Client: The target is tRNA pseudouridine synthase A from the PVC group of bacteria. The site is a set of loops rich in arginine and lysine.

The target sequence is: MSTRYKMKISYDGTNYAGWQVQPKHRTVQGEIEHLLREMTGQKRVRLESSGRTDTGVHARAQVAHFDVKEPIKDAGYFQRGLNAQIDRDIRILTLEKVSSDFHARFSAVGKEYRYFIYNGMIVPPTKRLYRLQEGRALDVDRMRAAAALLVGTHDFAPFAANRKVPIKDTVRTIHSCYVRKHGADITFEVQGNGFLYKMVRGLAGFLIHVGIGRLEPDSAIDILEHGKRTAKVQTAQPHGLFLWKVFY

The starting design, a three-helix minibinder, is: DLDDYTDEEQDLLDDAFEVLDDYLEQNPRDSDYYHRIFERFLEEFANASSEEVEKILFEYADFLERVAEER

In silico complex, binder last:
């Protein structure tokens, strides 16, 4: 007999080895779970997210859930207690009681990621941790043409990191895929039903190579149809990537 | 230190997380059981040499397959 809580979490991933608890490294999940154990008095509290984020990847609105044996009397006060104790690069935006049927990962119907690029020779120092710097001119119209070809249901394994233990299903659906430009700031926005390991960073790397003229936009079709990772797909660095929103 | 594991070792660890997630999705009521098995894998992984980590991953995946077949 336990009570389930949902939290929305924003974090700057710069100083973390990703979301997921692992040996030897500081992670966002680990920091929050430590405080949850202290504040609830429970020996074990598992915080399960909508999806893991890689080392150095940020989140505007990660979603996670956890269970407690004793209901939290005042969720707002508890949320403020978490925020008072956790480092300022992690913020609990909301905390609310939910049905025991809610699951942060398996209830989700989709996610949005955004990848931020500064297209200039000198990234402003205040943006350096949140923008991939690209000094070569990016042709946004070519990037948009490529992005349009990525929309739909495909086997996205060619854009994901290699695996030693195969996963059963690498087919995903991208609902929308946008490239926006505002001055030197170029943003890749993607929404889909789910994303493979490092897939969004692979898509970003591909679009950058299209933008600098190294690949044609219709290379997207060729890569998707061949079903394998090639040297044409290079994983973009993590610091430009934000988990932007999770859909339920 | 964020660089203690090589990129390959980090990828193997992430493979193990994906394996766990597959079994949790198929077996939501046995979540605690599968998480405890994963915790033992993490201990073995943390104490393993670089030459052993891939073997430990395959043994973990194989063990879960056998357990799922018996349940």
């Amino acid at each position: 007999m336990s009570t389930r809580y949902k939290m929305k979490i924003s974090y700057d991933g710069t100083n973390y080895a990703g979301w997921q608890v692992q040996p030897k490294h500081r992670t966002v999940q680990g920091e929050i779970e430590h405080l949850l154990r202290e504040m609830t008095g429970q020996k074990r509290v598992r915080l399960e997210s909508s999806g893991r984020t890689d080392t150095g990847v940020h989140a505007r609105a990660q979603v996670a859930h956890f269970d407690v044996k004793e209901p939290i009397k005042d969720a707002g006060y508890f949320q403020r207690g978490l925020n008072a104790q956790i480092d300022r690069d992690i913020r609990i935006l909301t905390l609310e009681k939910v049905s025991s049927d809610f699951h942060a990962r398996f209830s989700a119907v989709g996610k949005e990621y955004r990848y931020f690029i500064y297209n200039g020779m000198i990234v402003p120092p205040t943006k350096r941790l949140y923008r991939l710097q690209e000094g070569r001119a990016l042709d946004v119209d070519r990037m948009r043409a490529a992005a349009a070809l990525l929309v739909g249901t495909h086997d996205f394994a060619p854009f994901a990191a290699n695996r030693k233990v195969p996963i059963k299903d690498t087919v995903r659906t991208i609902h929308s895929c946008y490239v926006r430009k505002h001055g030197a700031d170029i943003t890749f926005e993607v929404q889909g039903n789910g994303f493979l390991y490092k897939m969004v960073r692979g898509l970003a790397g591909f679009l950058i190579h299209v933008g600098i003229g190294r690949l044609e936009p219709d290379s997207a079709i060729d890569i998707l149809e061949h079903g394998k990772r090639t040297a044409k797909v290079q994983t973009a660095q993590p610091h430009g990537l934000f988990l932007w929103k999770v859909f339920y | 230190d964020l660089d203690d594991y090589t990129d390959e070792e980090q990828d193997l660890l992430d493979d193990a997380f994906e394996v766990l997630d597959d079994y949790l999705e198929q077996n939501p009521r046995d979540s605690d059981y599968y998480h405890r098995i994963f915790e033992r894998f993490l201990e073995e992984f943390a104490n393993a040499s670089s030459e052993e980590v891939e073997k430990i991953l395959f043994e973990y995946a194989d063990f879960l397959e056998r357990v799922a077949e018996e349940r």

Consultant: All the structures and outcomes here are computed from models of the complex, not measured. Residues belong to the binder unless we call them the target's.

Client: The first step puts asparagine in place of Asp4, which grazes target His25, and glycine in place of Asp15, which forms a salt bridge with target Arg163 and a hydrogen bond to the backbone of target Lys164.

Consultant: The pair is predicted to be deleterious, so the starting design remains the current lead. No reliable pose emerges. Glycine removes an interacting side chain and may loosen helix 1, though neither substitution is tested alone.

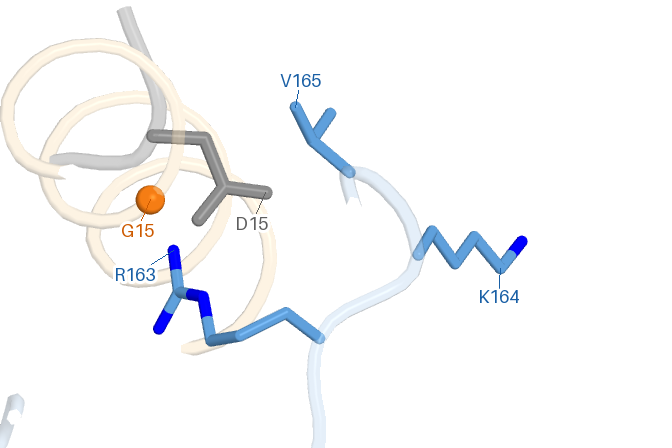
Glycine in place of Asp15, with the old side chain gray, the new residue orange and target Arg163, Lys164 and Val165 blue. In every panel, a dashed line is a polar contact in that particular model; the description keeps to bonds found in a majority of the models.

Client: What about tryptophan in place of Tyr5, a loop residue resting on target Lys24 and His25? With it come asparagine in place of Asp1 and phenylalanine in place of Arg36, where there are no lasting contacts.

Consultant: That is computed to be unfavorable, and the binder's placement becomes uncertain. The larger ring may fit poorly, but any of the three could be responsible.

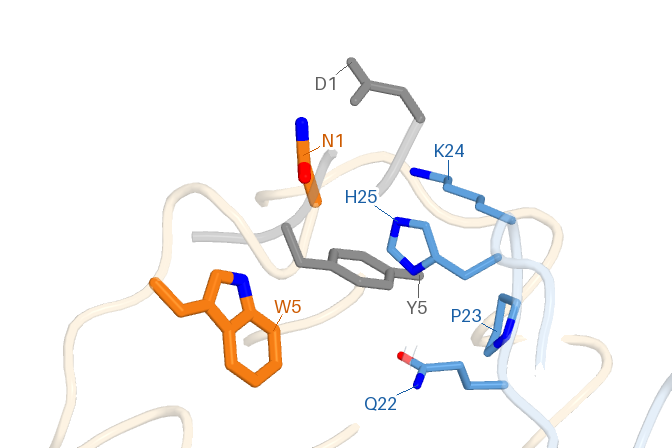
Tryptophan in place of Tyr5 and asparagine in place of Asp1, overlaid on the earlier pose, with target Gln22 through His25.

Client: In helix 1, Gln10 hydrogen-bonds to target Gln22, Leu12 touches target Lys164, and Asp14 hydrogen-bonds to target Tyr197. Suppose we have arginine in place of Gln10, alanine in place of Leu12 and threonine in place of Asp14?

Consultant: Together they are predicted to be deleterious, with no dependable pose. Three contacts are disturbed at once, and the shift toward positive charge probably suits these basic loops poorly.

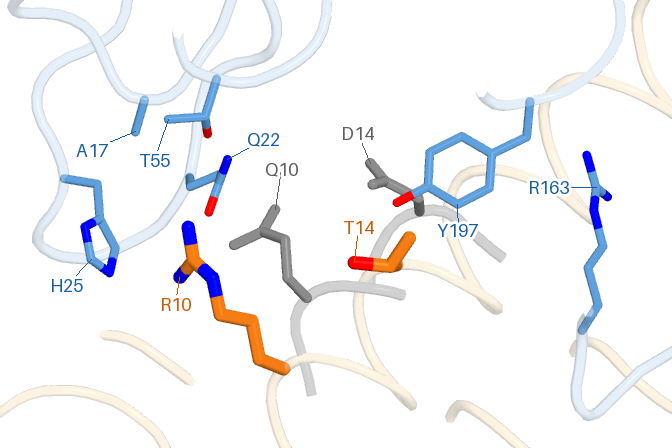
Threonine in place of Asp14 and arginine in place of Gln10, with target Gln22, Arg163 and Tyr197.

Client: Next is phenylalanine in place of Tyr5, beside target Lys24 and His25, and aspartate in place of Glu18, which pairs with target Arg52 and Arg163.

Consultant: This step is predicted to be neutral and is not kept. Phe5 holds the same contacts and adds target Pro23, while Asp18 retains both salt bridges. The hydroxyl and the longer acid both seem dispensable.

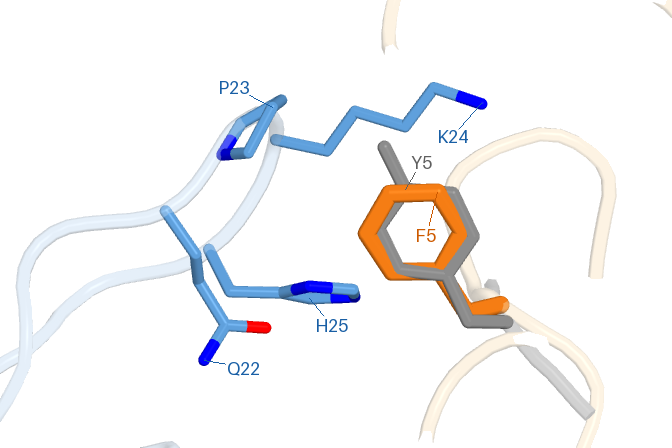
Phenylalanine in place of Tyr5, with target Pro23, Lys24 and His25.

Client: How about tyrosine in place of His35, which lies against target Arg46 from helix 2, and glutamate in place of Asp3, which has no steady partner?

Consultant: The predicted effect is neutral, so the current lead stands. Tyr35 reaches target Glu48 as well as Arg46, and Glu3 brushes target Lys24 and His25, apparently without adding much.

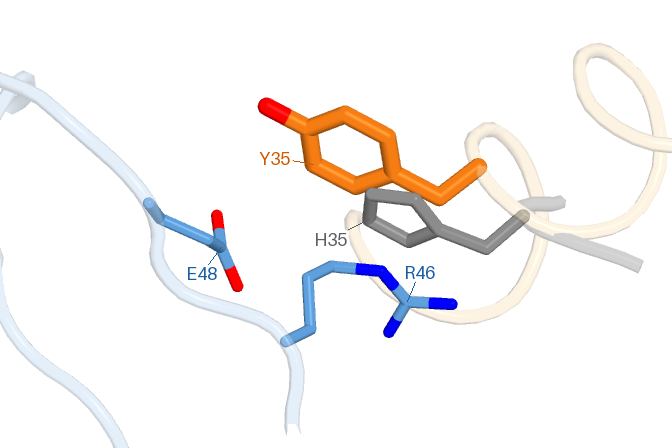
Tyrosine in place of His35, with target Arg46 and Glu48.

Client: Phe17 in helix 1 sits against target Gln20 and Arg52. What comes of arginine in place of Phe17, plus glutamine in place of Glu65, which lacks a regular contact?

Consultant: They are computed to be unfavorable, and the complex has no convincing arrangement. The likelier cause is trading a packed ring for a positive charge beside a target arginine.

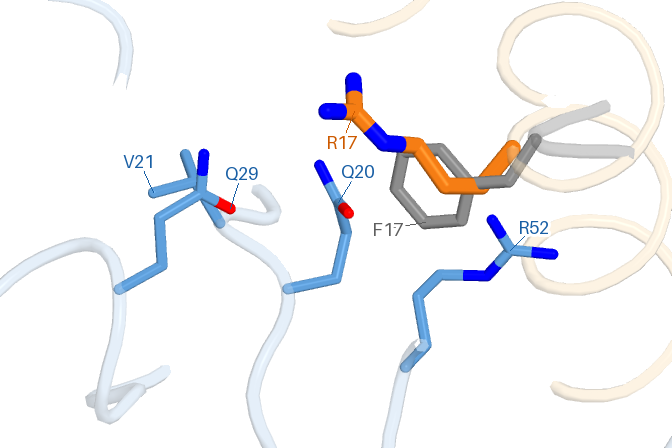
Arginine in place of Phe17, overlaid on the earlier pose, with target Gln20 and Arg52.

Client: Now take glutamate in place of Asp14, the partner of target Tyr197, and aspartate in place of Gln26, which skims target Lys168.

Consultant: This combination is predicted to be deleterious. The binder cannot be placed with confidence. Position 14 may need the shorter acid, or aspartate at 26 may weaken the helix.

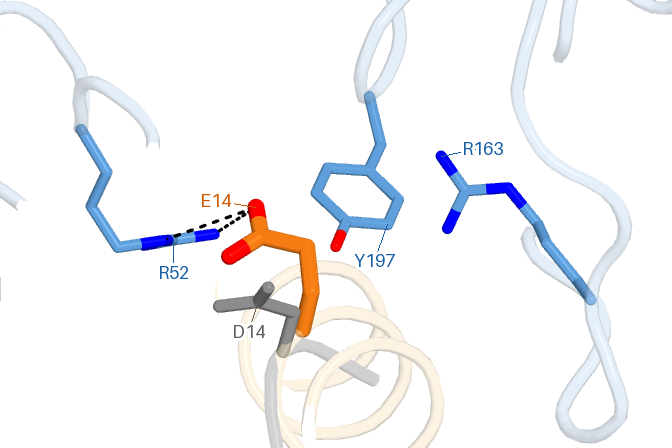
Glutamate in place of Asp14, with target Arg52, Arg163 and Tyr197.

Client: Phenylalanine in place of Tyr5 and aspartate in place of Glu18 return, joined by glutamate in place of Asp15, which contacts target Arg163 and the Lys164 backbone.

Consultant: The set is computed to be favorable, and all three enter the current lead. Glu15 gives up the salt bridge but hydrogen-bonds to the backbone of both target Lys164 and Val165. Phe5 touches target His25, Asp18 keeps its bridges, and Asp14 gains one to target Arg52. Since the other two substitutions are neutral as a pair, the longer reach of Glu15 probably makes the difference in this setting.

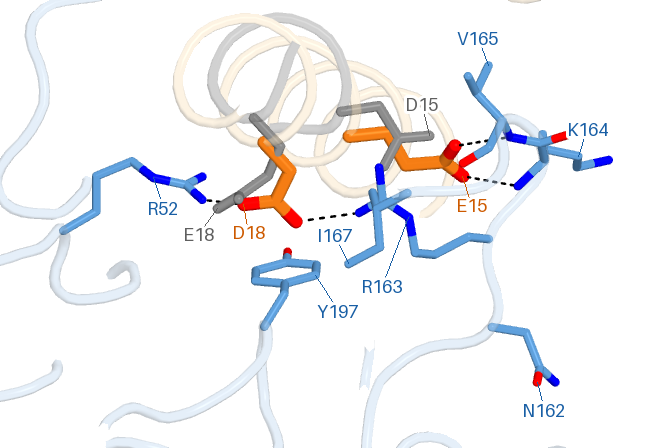
Glutamate in place of Asp15 and aspartate in place of Glu18, with target Arg52, Arg163, Lys164 and Val165.

Client: Consider aspartate in place of Phe17, glutamate in place of Asp21 and aspartate in place of Phe58. Phe17 meets target Gln20 and Arg52, Asp21 bridges to target Arg52 and Arg105, and Phe58 in helix 3 covers target Lys164 and Val165.

Consultant: That is predicted to be strongly deleterious, leaving no trustworthy pose. Even at a basic site, extra acids seem unable to replace two aromatic rings, which may also support the binder's fold.

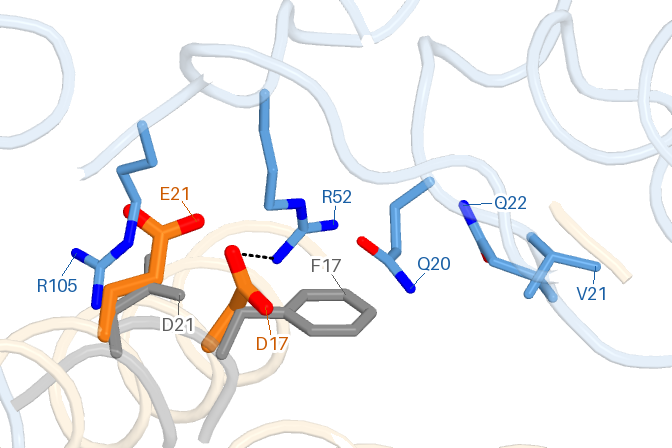
Glutamate in place of Asp21 and aspartate in place of Phe17, with target Gln20, Arg52 and Arg105.

Client: What about lysine in place of Gln10 and histidine in place of Asp22? Gln10 now only brushes target Gln22 and Tyr197, and Asp22 hardly reaches target Ile167 and Lys168.

Consultant: The pair is predicted to be beneficial and is carried forward. His22 settles against target Ile167, while Lys10 just grazes target Thr55 and Tyr197. Target Arg163 gains a backbone hydrogen bond with Asp11 and a salt bridge with Asp14, although Asp18 and Val19 lose some packing. A ring plausibly suits isoleucine better than a carboxylate does, but the credit cannot be divided.

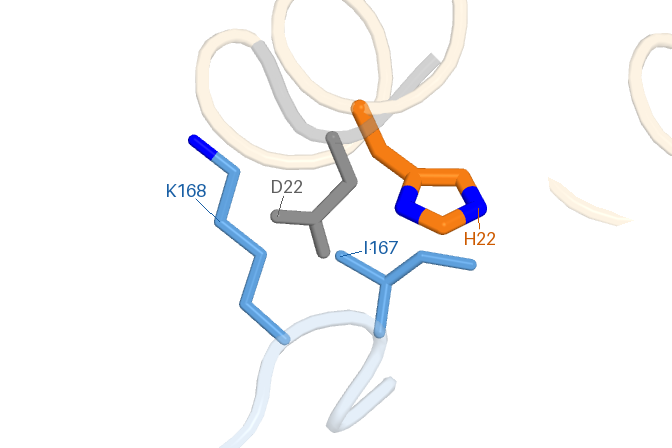
Histidine in place of Asp22, with target Ile167 and Lys168.

Client: Then comes proline in place of Leu2, a loop residue without a stable contact, and glycine in place of Ala46, which touches target Pro23 from helix 2.

Consultant: This is computed to be favorable, so both join the current lead. Pro2 still has no steady partner, Gly46 lightly meets target Pro23 and Lys24, and Phe5 gains packing against that proline. The contacts explain little; the binder's opening loop may simply sit better.

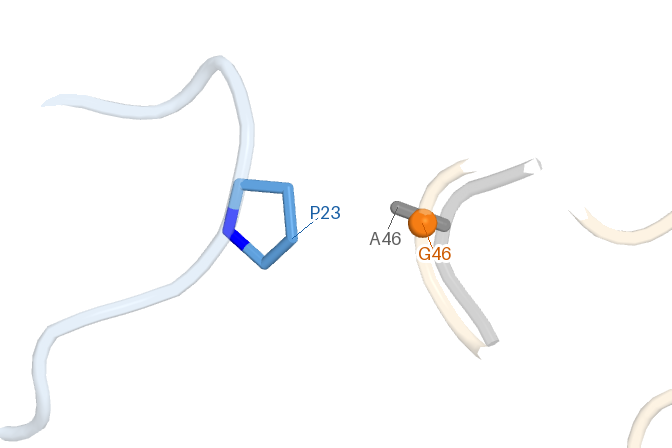
Glycine in place of Ala46, with target Pro23.

Client: Ser31 in helix 2 makes glancing contact with target Arg46 and Glu48, and Glu59 makes no lasting contact. How do tyrosine in place of Ser31 and glutamine in place of Glu59 fare?

Consultant: They are predicted to be deleterious. Yet Tyr31 hydrogen-bonds to target Glu48 and His103, His35 bonds to target Glu48, and Glu39 gains a bridge to target Arg46. These added contacts do not account for the decline.

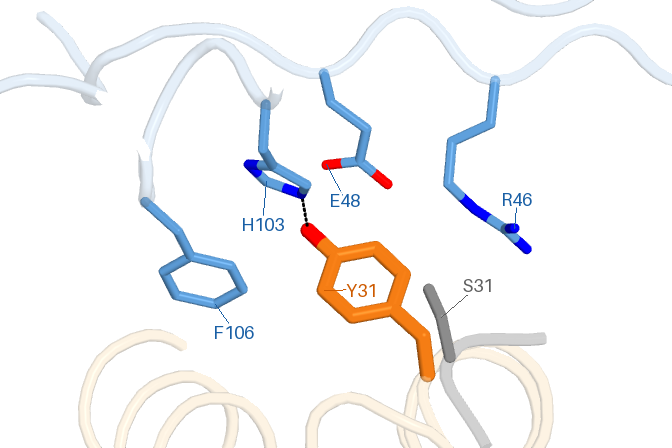
Tyrosine in place of Ser31, with target Arg46, Glu48 and His103.

Client: And glutamate in place of Asp4, now against target His25, with phenylalanine in place of Leu57, which rests on target Val165 from helix 3?

Consultant: The step is predicted to be beneficial, and both are kept. Phe57 stays on target Val165, while Glu4 eases away from target His25. Asp21 exchanges its bridge to target Arg52 for packing against target Phe106. The larger ring may cover the valine better, though its effect is not isolated.

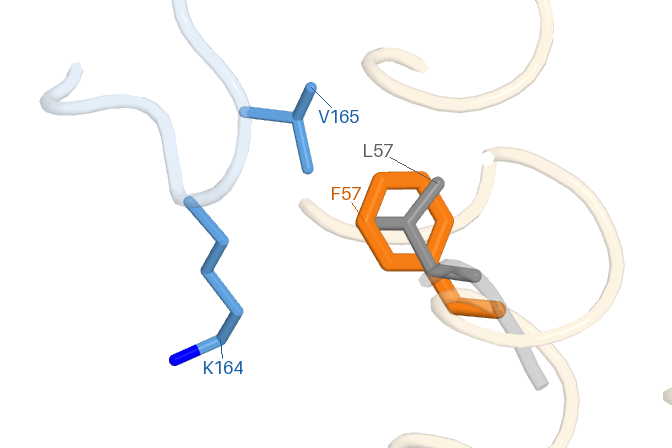
Phenylalanine in place of Leu57, with target Lys164 and Val165.

Client: Phe17 now contacts target Gln20, Arg52 and Arg105, and Arg36 lies against the like-charged target Arg44. What happens with glutamine in place of Phe17 and aspartate in place of Arg36?

Consultant: The result is computed to be unfavorable. Gln17 hydrogen-bonds to target Gln20 but leaves target Arg105. Asp36 bridges to target Arg44 and Asp21 to target Arg52, while Val19 loses target Ile167 and Asp21 loses target Phe106. The polar gains seem not to repay the lost packing.

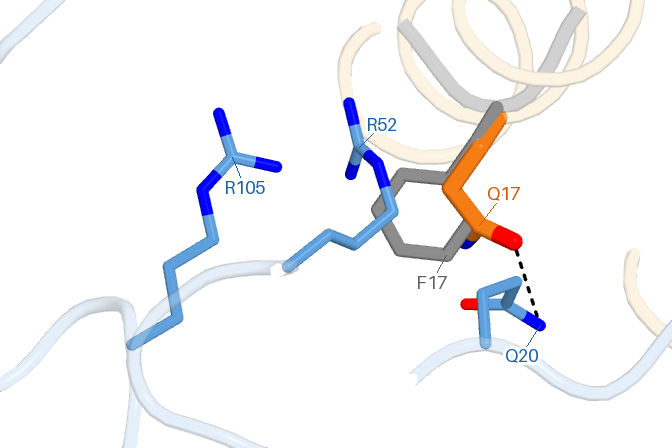
Glutamine in place of Phe17, with target Gln20, Arg52 and Arg105.

Client: Suppose tyrosine in place of Ser31, at the edge of target Arg46 and Glu48, comes with tyrosine in place of Asp32, which forms a salt bridge with that arginine?

Consultant: That pairing is predicted to be deleterious. Tyr31 hydrogen-bonds to target Glu48, but Tyr32 merely skims target Arg44, and Val19 and Asp21 again lose packing. The broken bridge may contribute, as may Tyr31 itself.

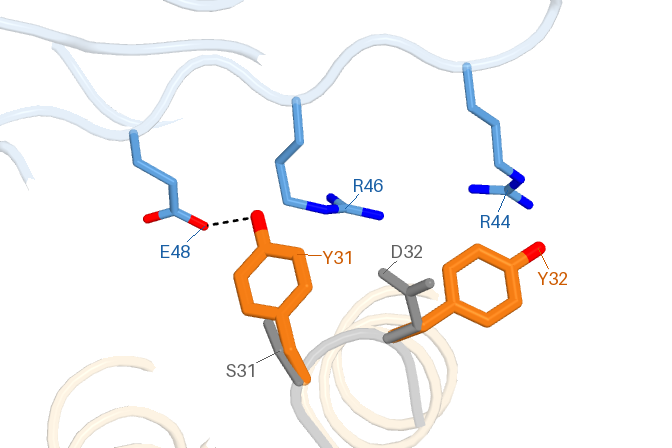
Tyrosines in place of Ser31 and Asp32, with target Arg44, Arg46 and Glu48.

Client: What if glutamine in place of Phe17 is combined with tyrosine in place of Ser31? The ring starts against target Gln20, Arg52 and Arg105, and the serine near target Arg46 and Glu48.

Consultant: It is computed to be unfavorable. Gln17 hydrogen-bonds to target Gln20 and Tyr31 to target Glu48, and salt bridges form elsewhere, but the same Val19 and Asp21 packing disappears. This again suggests that the ring is worth more than a hydrogen bond.

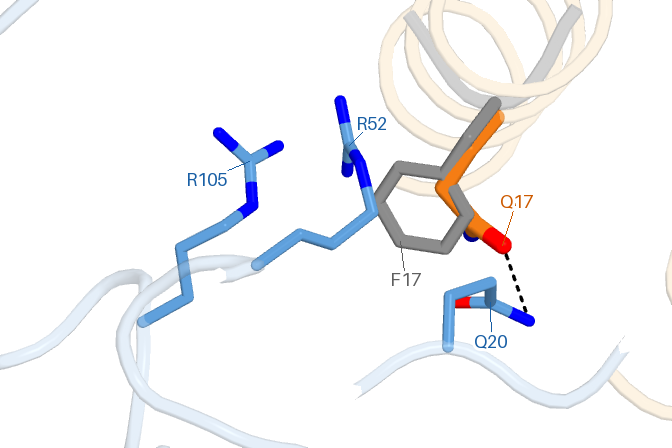
Glutamine in place of Phe17, shown with target Gln20, Arg52 and Arg105.

Client: How about aspartate in place of Arg36, next to target Arg44, with arginine in place of Asn47, which has no consistent contact?

Consultant: These are predicted to be neutral, leaving the current lead unchanged. Asp36 turns a like-charge encounter into a salt bridge, perhaps too exposed to water to matter, and Arg47 finds no partner. That points to Gln17 as the likelier liability when it accompanies Asp36.

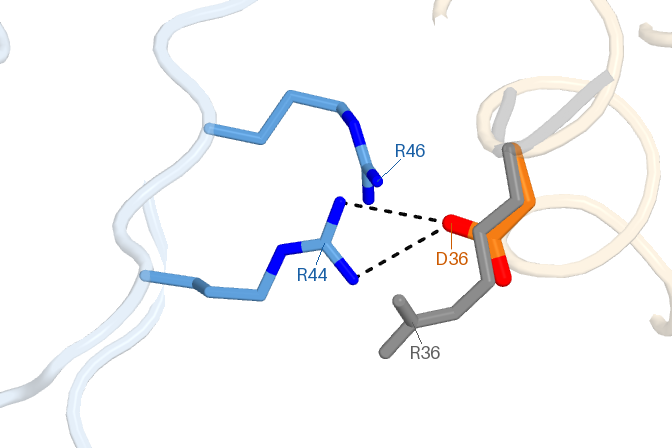
Aspartate in place of Arg36, with target Arg44 and Arg46.

Client: Glu15 hydrogen-bonds to the backbone of target Lys164 and Val165, and Val19 touches target Ile167. What about glutamine in place of Glu15 and isoleucine in place of Val19?

Consultant: The two are computed to be unfavorable. Gln15 bonds to the backbone of target Asn162 and Lys164, and Ile19 shifts to target Val165. Despite some new contacts elsewhere, Asp11 loses its bridge to target Lys198, and Asp14 its bridge to target Arg163. A carboxylate at 15 may position helix 1 better, though the bulkier Ile19 could also displace it.

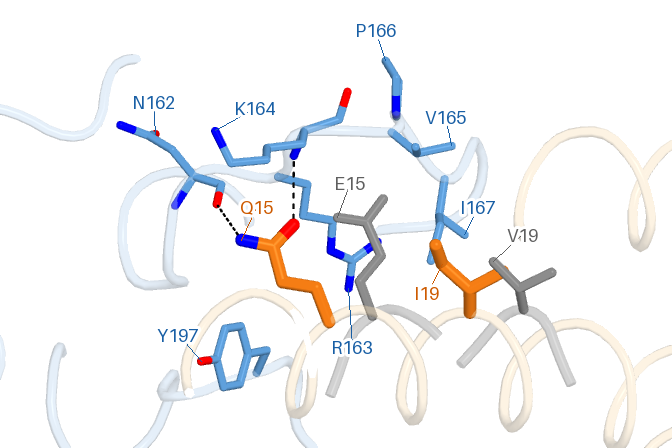
Glutamine in place of Glu15 and isoleucine in place of Val19, with target Asn162, Lys164, Val165 and Ile167.

Client: Which design comes out best overall?

Consultant: The one carrying Pro2, Glu4, Phe5, Lys10, Glu15, Asp18, His22, Gly46 and Phe57. It is predicted to be far better than the start, with a confidently modeled interface.

Its sequence is: DPDEFTDEEKDLLDEAFDVLDHYLEQNPRDSDYYHRIFERFLEEFGNASSEEVEKIFFEYADFLERVAEER

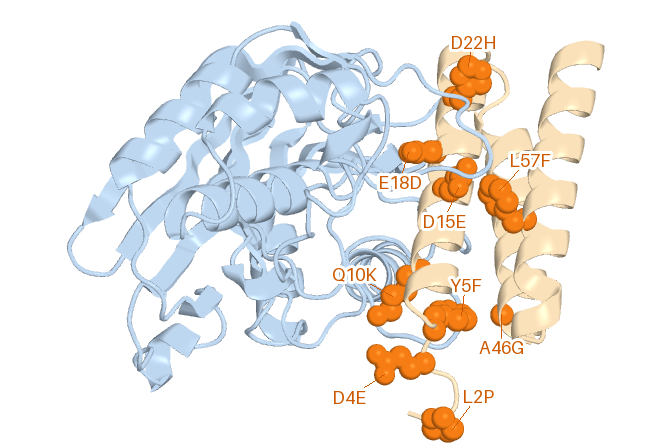
The final complex, with the target pale blue, the binder pale orange and side chains that differ from the start as orange spheres.

Client: So what does this target want from a binder?

Consultant: The predictions favor an acidic helix 1, with Asp14 and Asp18 facing target Arg52 and Arg163, Asp11 facing target Tyr197 and Lys198, and Asp21 facing target Arg105 and Lys168. At position 15 they favor glutamate, which reaches the backbone of target Lys164 and Val165.

They also favor rings around those charges: Phe17 against target Gln20, Arg52 and Arg105, Phe57 and Phe58 over target Val165, His22 on target Ile167, and Phe5 along target Pro23 to His25. On helix 2, Asp32 and Glu39 pair with target Arg46 and Arg44, but further contacts there bring no predicted gain.

The predictions argue against polar or charged replacements for Phe17, uncharged residues at 15 and tyrosine at 31, although each appears only alongside other substitutions. Throughout, they favor keeping existing packing over trading it for another hydrogen bond or salt bridge.